Biochemist: The target is RlpA, a probable endolytic peptidoglycan transglycosylase from a Bacteroidota bacterium: MKALLFVFCFFLAMPFEAQRADSIQVGTASFYAGKFEGRKCSSGEIFRQNKLTAAHKTLKFGTWVRVINLRNDSSVIVRINDRLPRSSRRCIDLTKRAAQRLNFLSKGVTKVRIEILKDSLP

The starting binder is an antibody Fv: VH: EVQLVQSGGGLVQPGRSLRLSCTASGFTLSDSDISWVRQAPGKGLEWVGFILTPFSRGTTEYAASVKGRFTISRDDSKSIAYLQMNSLKTEDTAVYYCTRFKDDDDYWGQGTLVTVSS VL: DVVMTQSPLSLPVTPGEPASISCRSSQSLVDSNGNNDLDWYLQKPGQSPQLLIYLASNRASGVPDRFSGSGSGTDFTLKISRVEAEDVGVYYCMQLTQSAPMTFGPGTKVDIK

Computed backbone of the complex, before any changes:
Amino acid sequence: MKALLFVFCFFLAMPFEAQRADSIQVGTASFYAGKFEGRKCSSGEIFRQNKLTAAHKTLKFGTWVRVINLRNDSSVIVRINDRLPRSSRRCIDLTKRAAQRLNFLSKGVTKVRIEILKDSLP
Amino acid sequence: EVQLVQSGGGLVQPGRSLRLSCTASGFTLSDSDISWVRQAPGKGLEWVGFILTPFSRGTTEYAASVKGRFTISRDDSKSIAYLQMNSLKTEDTAVYYCTRFKDDDDYWGQGTLVTVSS
Amino acid sequence: DVVMTQSPLSLPVTPGEPASISCRSSQSLVDSNGNNDLDWYLQKPGQSPQLLIYLASNRASGVPDRFSGSGSGTDFTLKISRVEAEDVGVYYCMQLTQSAPMTFGPGTKVDIK
């Protein structure tokens, strides 16, 4: 048995769970109203419904996240370029294109898991 | 069953301190933002402040009337949120609620009466 | 701060009849993402508040379909299609468009005639 297997088991049992609390979020996703097309995001970028971008309360602009629809296990990767209010019940607002890929346009909202991909996790 | 059970209220003199506790069960506290809302006797609801999840680095915001005197904190390992109330004034007399501020439903604690009088 | 108003402040009702409560804000509740960040709560006598409606028009989990919300911008309405005795209490609208402060309306007390 190689030392790598010991390190893997130890890493999974203790520091990995602590690391997950800071890098994984569960909450509600919605998507932008159509009238927002062409307006300026908080990052200064122009908002486009056909891009794979999102608003988040606090993540640094440019952060890449994987968004998993917990209702159907579909996923999409989006870049954070906008803000939603810190008081919001939602954790993320997605472009229409991202919501289409997650297959929840008809319901308007869904439960999601958000995983940070910026700086590649070990 | 989702529950928020509150404790720590009571009668105190102006200028004193109290800490309210809000204990969560039936859900993972670290997945939820927590708000505190108060209601003076016979009056409406007033927002006090909130604390976001650890994912959002536990960011806090406060109403102007309590900022600098009240502190919201959380201990997710114990499933408890706290409202530390310092320099209490008679106008802080109210029932204090904690609430899970998330998704398409809320859960509210049962409320804790804080009375500030000489 | 965003000031919220409600009309009427007191609403006597007869069971089986419809009821309507108006909420107005001093500024638009359309957030930077285009959503109307307006909630409705019911506080029954002796109880904690409970969420009825979020994002102006979405019923919260477990809320009967006799409750509906509508409106946008600065003008919002809560309707009860057929009032039941259990619907008595104080109804609050609340805006959460601003990060802080979130503000409540003054409440509408719904009582049986």

Where does it sit?

Structural biologist: Its heavy chain (HC) meets the target's S23 to T28 and H56 to L59, its light chain (LC) reaches Y32 and D93, and both meet the basic loop containing R86, S87, R89 and R90. Numbering is sequential along each chain, and residues without HC or LC belong to the target. All structures and binding effects here are computed estimates, untested by experiment.

Biochemist: What happens with HC S56->Q and LC N33->L?

Structural biologist: The design is predicted to bind much more weakly than the start. HC S56 in CDR-H2 originally hydrogen-bonds to T58, and LC N33 in CDR-L1 to Y32 and D93. The new complex cannot be placed reliably, so its contacts are uncertain and neither substitution can be singled out.

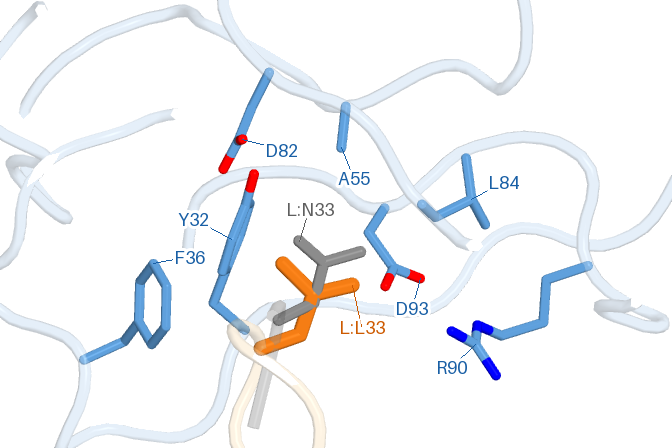
LC N33->L laid onto the earlier pose near Y32 and D93, with the old side chain gray, the new one orange and target residues blue. The close-ups each come from a single predicted structure, whose polar contacts are dashed; the text follows the consensus of the predictions, so the two can differ.

Biochemist: And HC F101->Q with LC S32->R?

Structural biologist: Predicted affinity is higher, making this the best design so far. LC R32 keeps serine's hydrogen bond to the R83 backbone, adds a salt bridge with D82 and lies against Y32 and F36. That reach and charge plausibly help, although HC position 101 in CDR-H3 changes too, giving up most of its contact with R89.

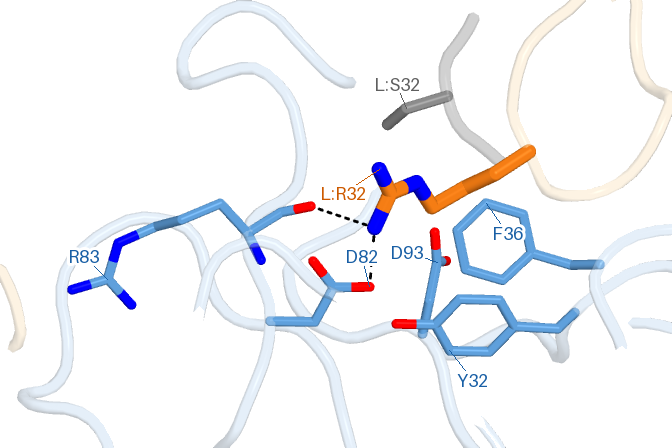
LC S32->R near Y32, F36, D82 and R83, with the old binder laid onto the new pose.

Biochemist: How about HC D31->T and LC G34->S?

Structural biologist: This pair is predicted to bind more weakly than the best design so far. HC position 31 in CDR-H1 still touches V26, and LC position 34 still only grazes A33. HC L52 loses contact with R86, but the substituted sites offer little explanation.

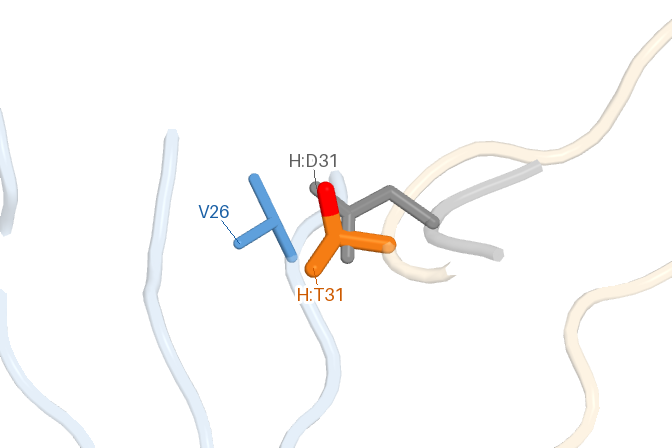
HC D31->T beside V26.

Biochemist: What do LC R32->G and LC Q98->I do?

Structural biologist: They lower predicted affinity. Glycine gives up the D82 salt bridge and most of the contact with Y32 and F36. In CDR-L3, the backbone hydrogen bond from LC position 98 to S87 also disappears. Either loss could matter.

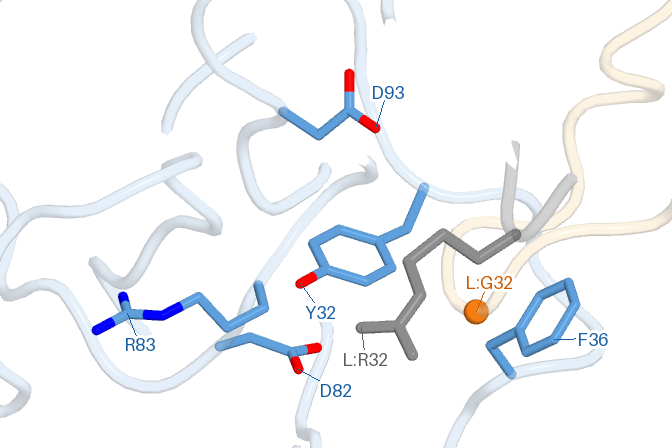
LC R32->G near Y32, F36 and D82.

Biochemist: What about LC N33->L together with LC N35->H?

Structural biologist: This design is predicted to bind more tightly and becomes the best so far. LC L33 trades asparagine's hydrogen bonds to S30, F31 and R90 for contact with Y32 and D93 and a backbone bond to A33. LC H35 rests against R90, where asparagine had no lasting contact. Leucine is evidently acceptable here, which casts suspicion on HC S56->Q in the first design, though the backgrounds differ.

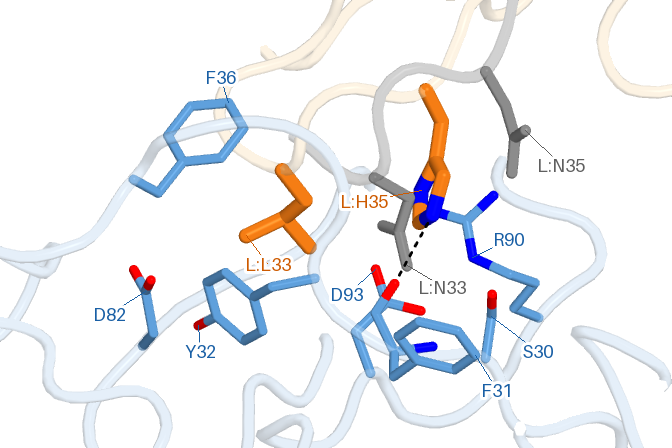
LC N33->L and LC N35->H near Y32, R90 and D93.

Biochemist: And HC L52->Y with LC L33->Y?

Structural biologist: Predicted affinity is much lower. HC Y52 in CDR-H2 extends beyond R86 to K57 and T58, and LC Y33 adds A55, R83 and L84 to its neighbors, while HC F50 loses S87. The larger rings may crowd the interface, but the added contacts alone do not explain the drop.

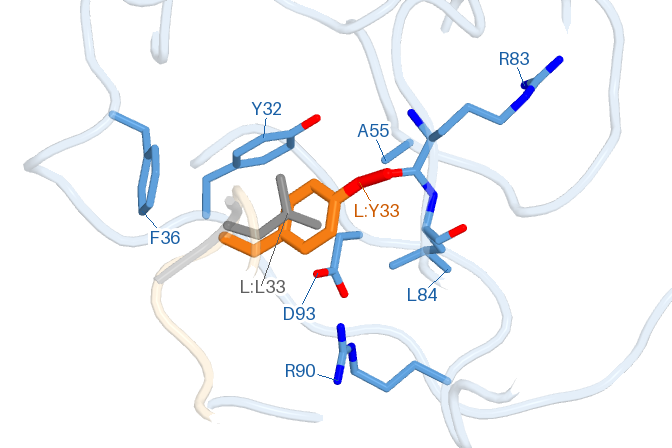
LC L33->Y among Y32, A55, R83, L84 and D93.

Biochemist: How does HC F55->S with LC Y54->V fare?

Structural biologist: It is predicted to bind far more weakly. HC F55 in CDR-H2 covers a patch including I24, L59 and I116, which small, polar serine leaves bare. The pose shifts and HC S56 loses T58. Framework LC V54 still meets R89, as tyrosine did, so the lost hydrophobic contact is the likelier cause.

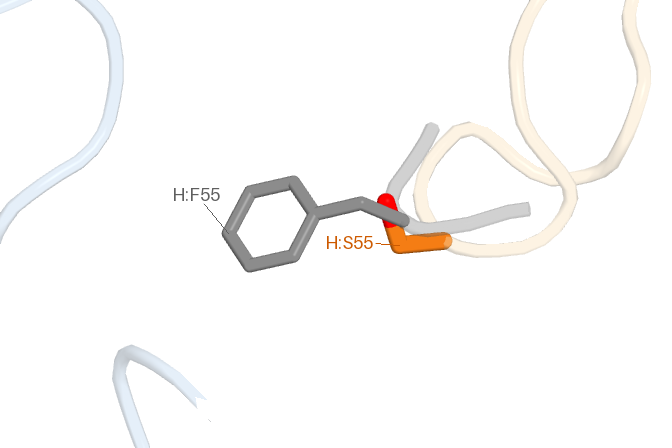
HC F55->S with the old binder laid onto the new pose and no target residue close enough to draw.

Biochemist: What comes of HC L52->W, HC D105->G and LC Y54->I?

Structural biologist: Weaker binding is predicted. HC W52 keeps contact with R86 and LC I54 with R89, while HC G105 in CDR-H3 loses aspartate's faint touch on R89. HC D33 loses its K57 salt bridge, and HC F50 leaves R86 and S87. Tryptophan's bulk might disturb these neighbors, though it is one of three changes.

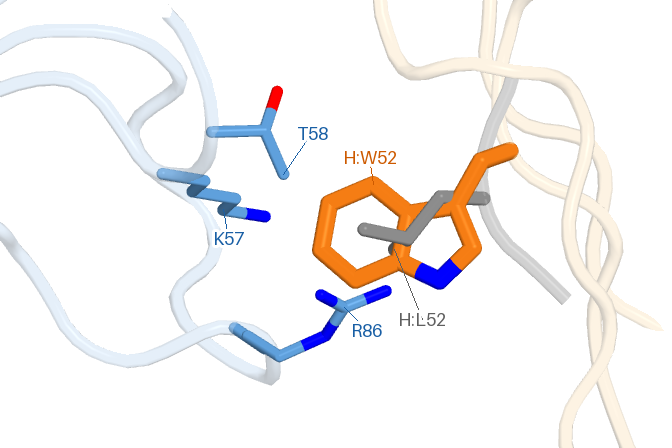
HC L52->W near K57, T58 and R86.

Biochemist: And HC F55->V with LC S99->D?

Structural biologist: Predicted affinity is higher, giving a new best design so far. HC V55 loses H56 and I116 but keeps S23, I24, Q25 and L59 and adds D22, so a smaller hydrophobic residue seems sufficient. In CDR-L3, where serine had no stable partner, LC D99 forms a salt bridge and a hydrogen bond with R86. That charge pairing is a plausible source of the gain.

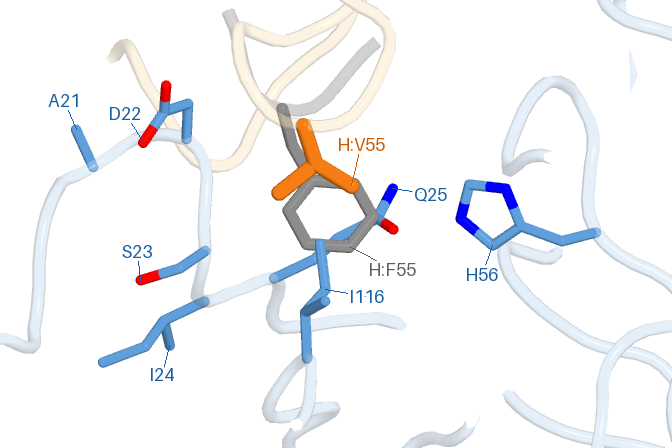
HC F55->V beside D22, S23, I24 and Q25.

Biochemist: What about HC F50->V and HC T59->N, both in CDR-H2?

Structural biologist: The design is predicted to bind much more weakly. The HC F50 ring lies against R86 and S87, and valine appears too short to reach them. HC N59 only brushes T58 and loses threonine's slight contact with R86, leaving that arginine less enclosed.

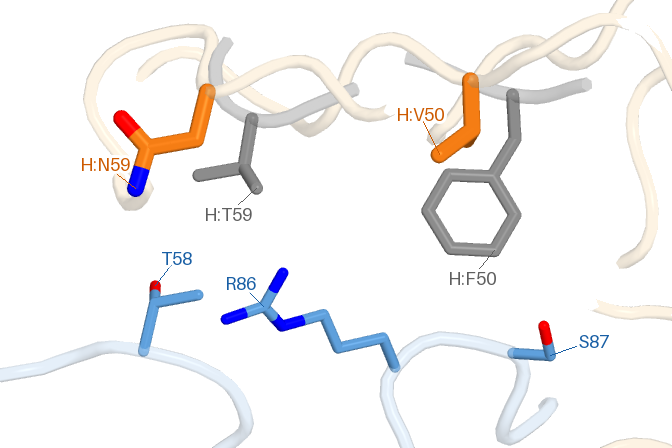
HC F50->V and HC T59->N near T58, R86 and S87.

Biochemist: How do HC S56->G, LC R32->K and LC L96->E compare?

Structural biologist: Together they give lower predicted affinity. HC G56 lacks the hydroxyl to bond with T58. LC K32 keeps the D82 salt bridge and gains a bond to S42, but leaves Y32 and F36, which may suit arginine's flat guanidinium better. LC E96 in CDR-L3 loses S88 and gains a salt bridge with R89, apparently too little to compensate.

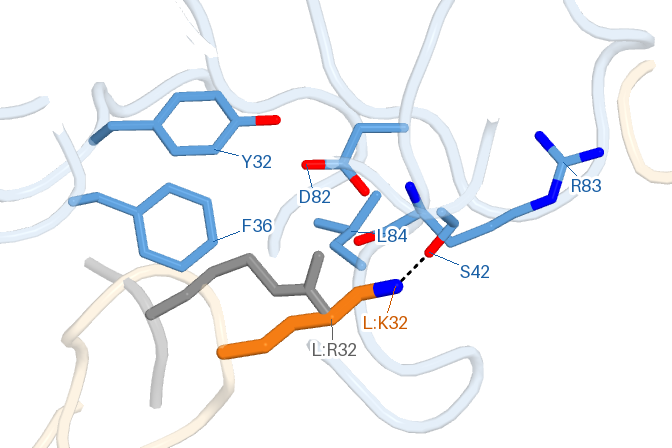
LC R32->K near Y32, F36, S42 and D82.

Biochemist: And HC S30->W, HC D106->E and LC R32->L?

Structural biologist: Predicted affinity falls sharply. HC W30 in CDR-H1 gains contact with A21 and I24, and HC E106 in CDR-H3 preserves the R89 salt bridge. Uncharged LC L32, however, loses its bonds to D82 and R83, and HC D103 lets go of T28. This fits a preference for arginine at LC position 32 without isolating it.

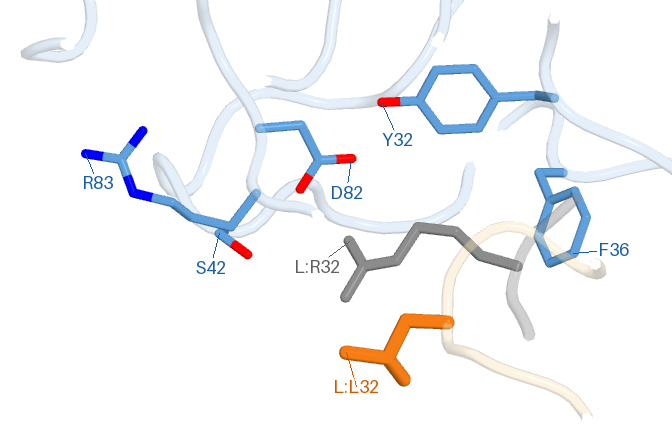
LC R32->L near F36, D82 and R83.

Biochemist: What happens with LC G34->V and LC D39->E in CDR-L1?

Structural biologist: They are predicted to weaken binding. LC V34 reaches K35, where glycine only skimmed A33, and LC E39 retains the R89 salt bridge. Yet HC D106 loses its own bridge to R89, and LC R32 leaves Y32 and F36. The longer acid may upset the arrangement around R89.

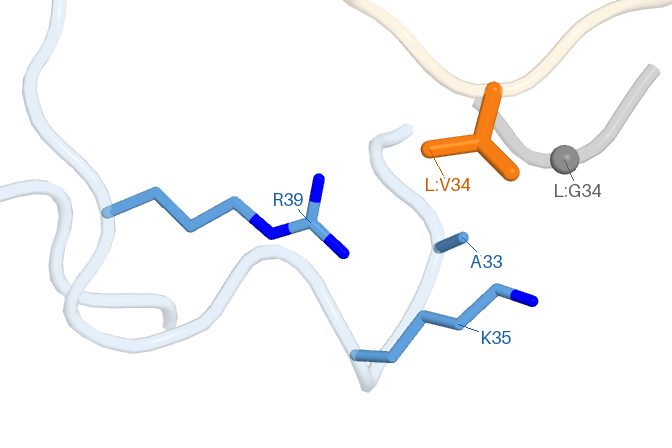
LC G34->V near A33, K35 and R39.

Biochemist: How about HC P54->K with HC S56->N?

Structural biologist: Much weaker binding is predicted. HC N56 keeps the T58 hydrogen bond and adds one to H56, but HC K54 mostly loses proline's contact with A21 and D22. Neighboring HC V55 comes away from D22, I24 and L59, suggesting that rigid proline, small serine or both help shape CDR-H2.

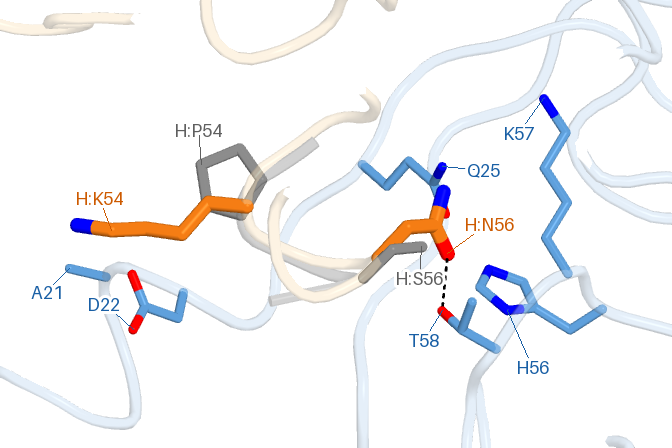
HC P54->K and HC S56->N near D22, H56 and T58.

Biochemist: And HC D33->E with HC T53->Y?

Structural biologist: Predicted affinity is lower. HC E33 in CDR-H1 still pairs with K57, and HC Y53 in CDR-H2 turns a marginal contact with Q25 into a hydrogen bond. But HC D31 loses V26, and HC P54 and HC V55 lose D22, so the larger side chains may displace their neighbors.

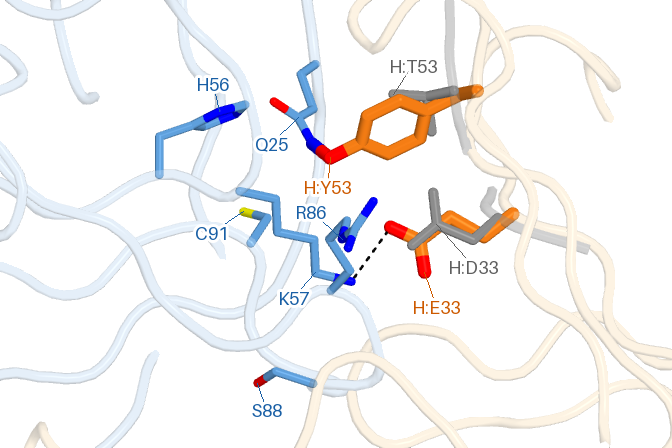
HC D33->E and HC T53->Y near Q25 and K57.

Biochemist: What about HC F50->Y, LC D37->N and LC L96->S?

Structural biologist: This combination is predicted to bind more tightly and is now the best design so far. HC Y50 keeps a ring against R86 and S87. LC N37 in CDR-L1 replaces a salt bridge to R90 with a hydrogen bond, and LC S96 loses S88 but keeps its backbone bond to S87. LC L33 gains L84 and a bond to A33, while LC R32 leaves Y32 and F36. These mixed changes do not clearly explain the gain.

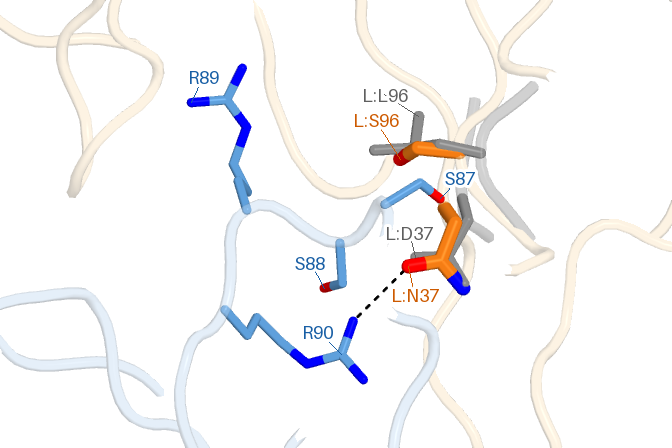
LC L96->S and LC D37->N near S87, S88 and R90.

Biochemist: And HC Y50->N with LC L33->M?

Structural biologist: The pair is predicted to bind more weakly. HC N50 loses R86 and S87, as valine did, and LC D99 loses its R86 salt bridge. LC M33 keeps leucine's side-chain contacts but lacks the A33 backbone bond. The missing ring seems the likelier cause.

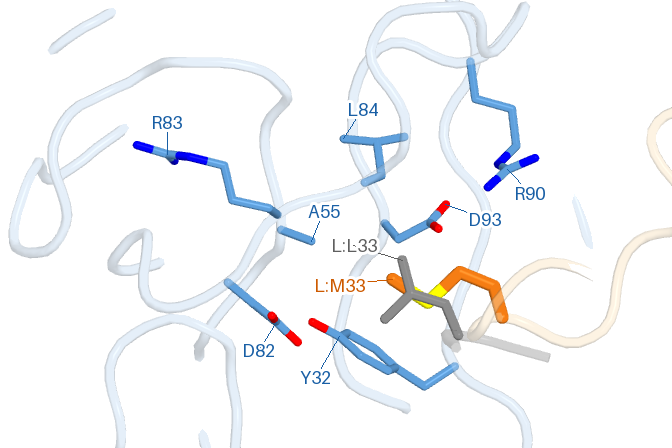
LC L33->M near Y32, L84 and D93.

Biochemist: Which design is best overall?

Structural biologist: The one carrying HC F50->Y, HC F55->V and HC F101->Q with LC S32->R, LC N33->L, LC N35->H, LC D37->N, LC L96->S and LC S99->D. Its interface is confidently modeled, and its predicted affinity is far higher than the start's.

Its sequence is: VH: EVQLVQSGGGLVQPGRSLRLSCTASGFTLSDSDISWVRQAPGKGLEWVGYILTPVSRGTTEYAASVKGRFTISRDDSKSIAYLQMNSLKTEDTAVYYCTRQKDDDDYWGQGTLVTVSS VL: DVVMTQSPLSLPVTPGEPASISCRSSQSLVDRLGHNNLDWYLQKPGQSPQLLIYLASNRASGVPDRFSGSGSGTDFTLKISRVEAEDVGVYYCMQSTQDAPMTFGPGTKVDIK

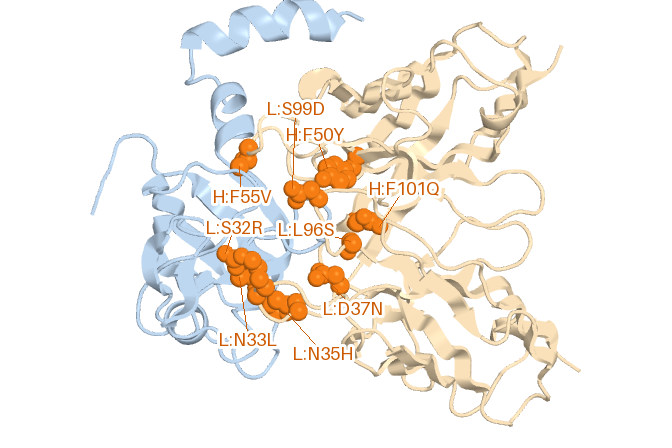
The final complex, with the target pale blue, the binder pale orange and side chains that differ from the start as orange spheres.

Biochemist: So what does this target want from a binder?

Structural biologist: Since substitutions come in groups, individual preferences are inferences. The predictions favor acids around the basic loop: HC E61 and LC D99 at R86, HC D106 and LC D39 at R89, and LC D31 at R90, with HC D33 meeting K57 nearby. They favor an aromatic ring at HC position 50 against R86 and S87, LC R32 reaching D82, and LC L33 with LC H35 around Y32 and R90. In CDR-H2, they favor a hydrophobic residue at HC position 55 against I24 and L59, flanked by HC P54 and by HC S56 bonding to T58.

They disfavor large rings at HC position 52, small residues at HC position 50, serine at HC position 55, replacing LC R32 or LC G34, and lengthening the existing acids. Extra contacts often accompany lower predicted affinity when neighboring ones are lost.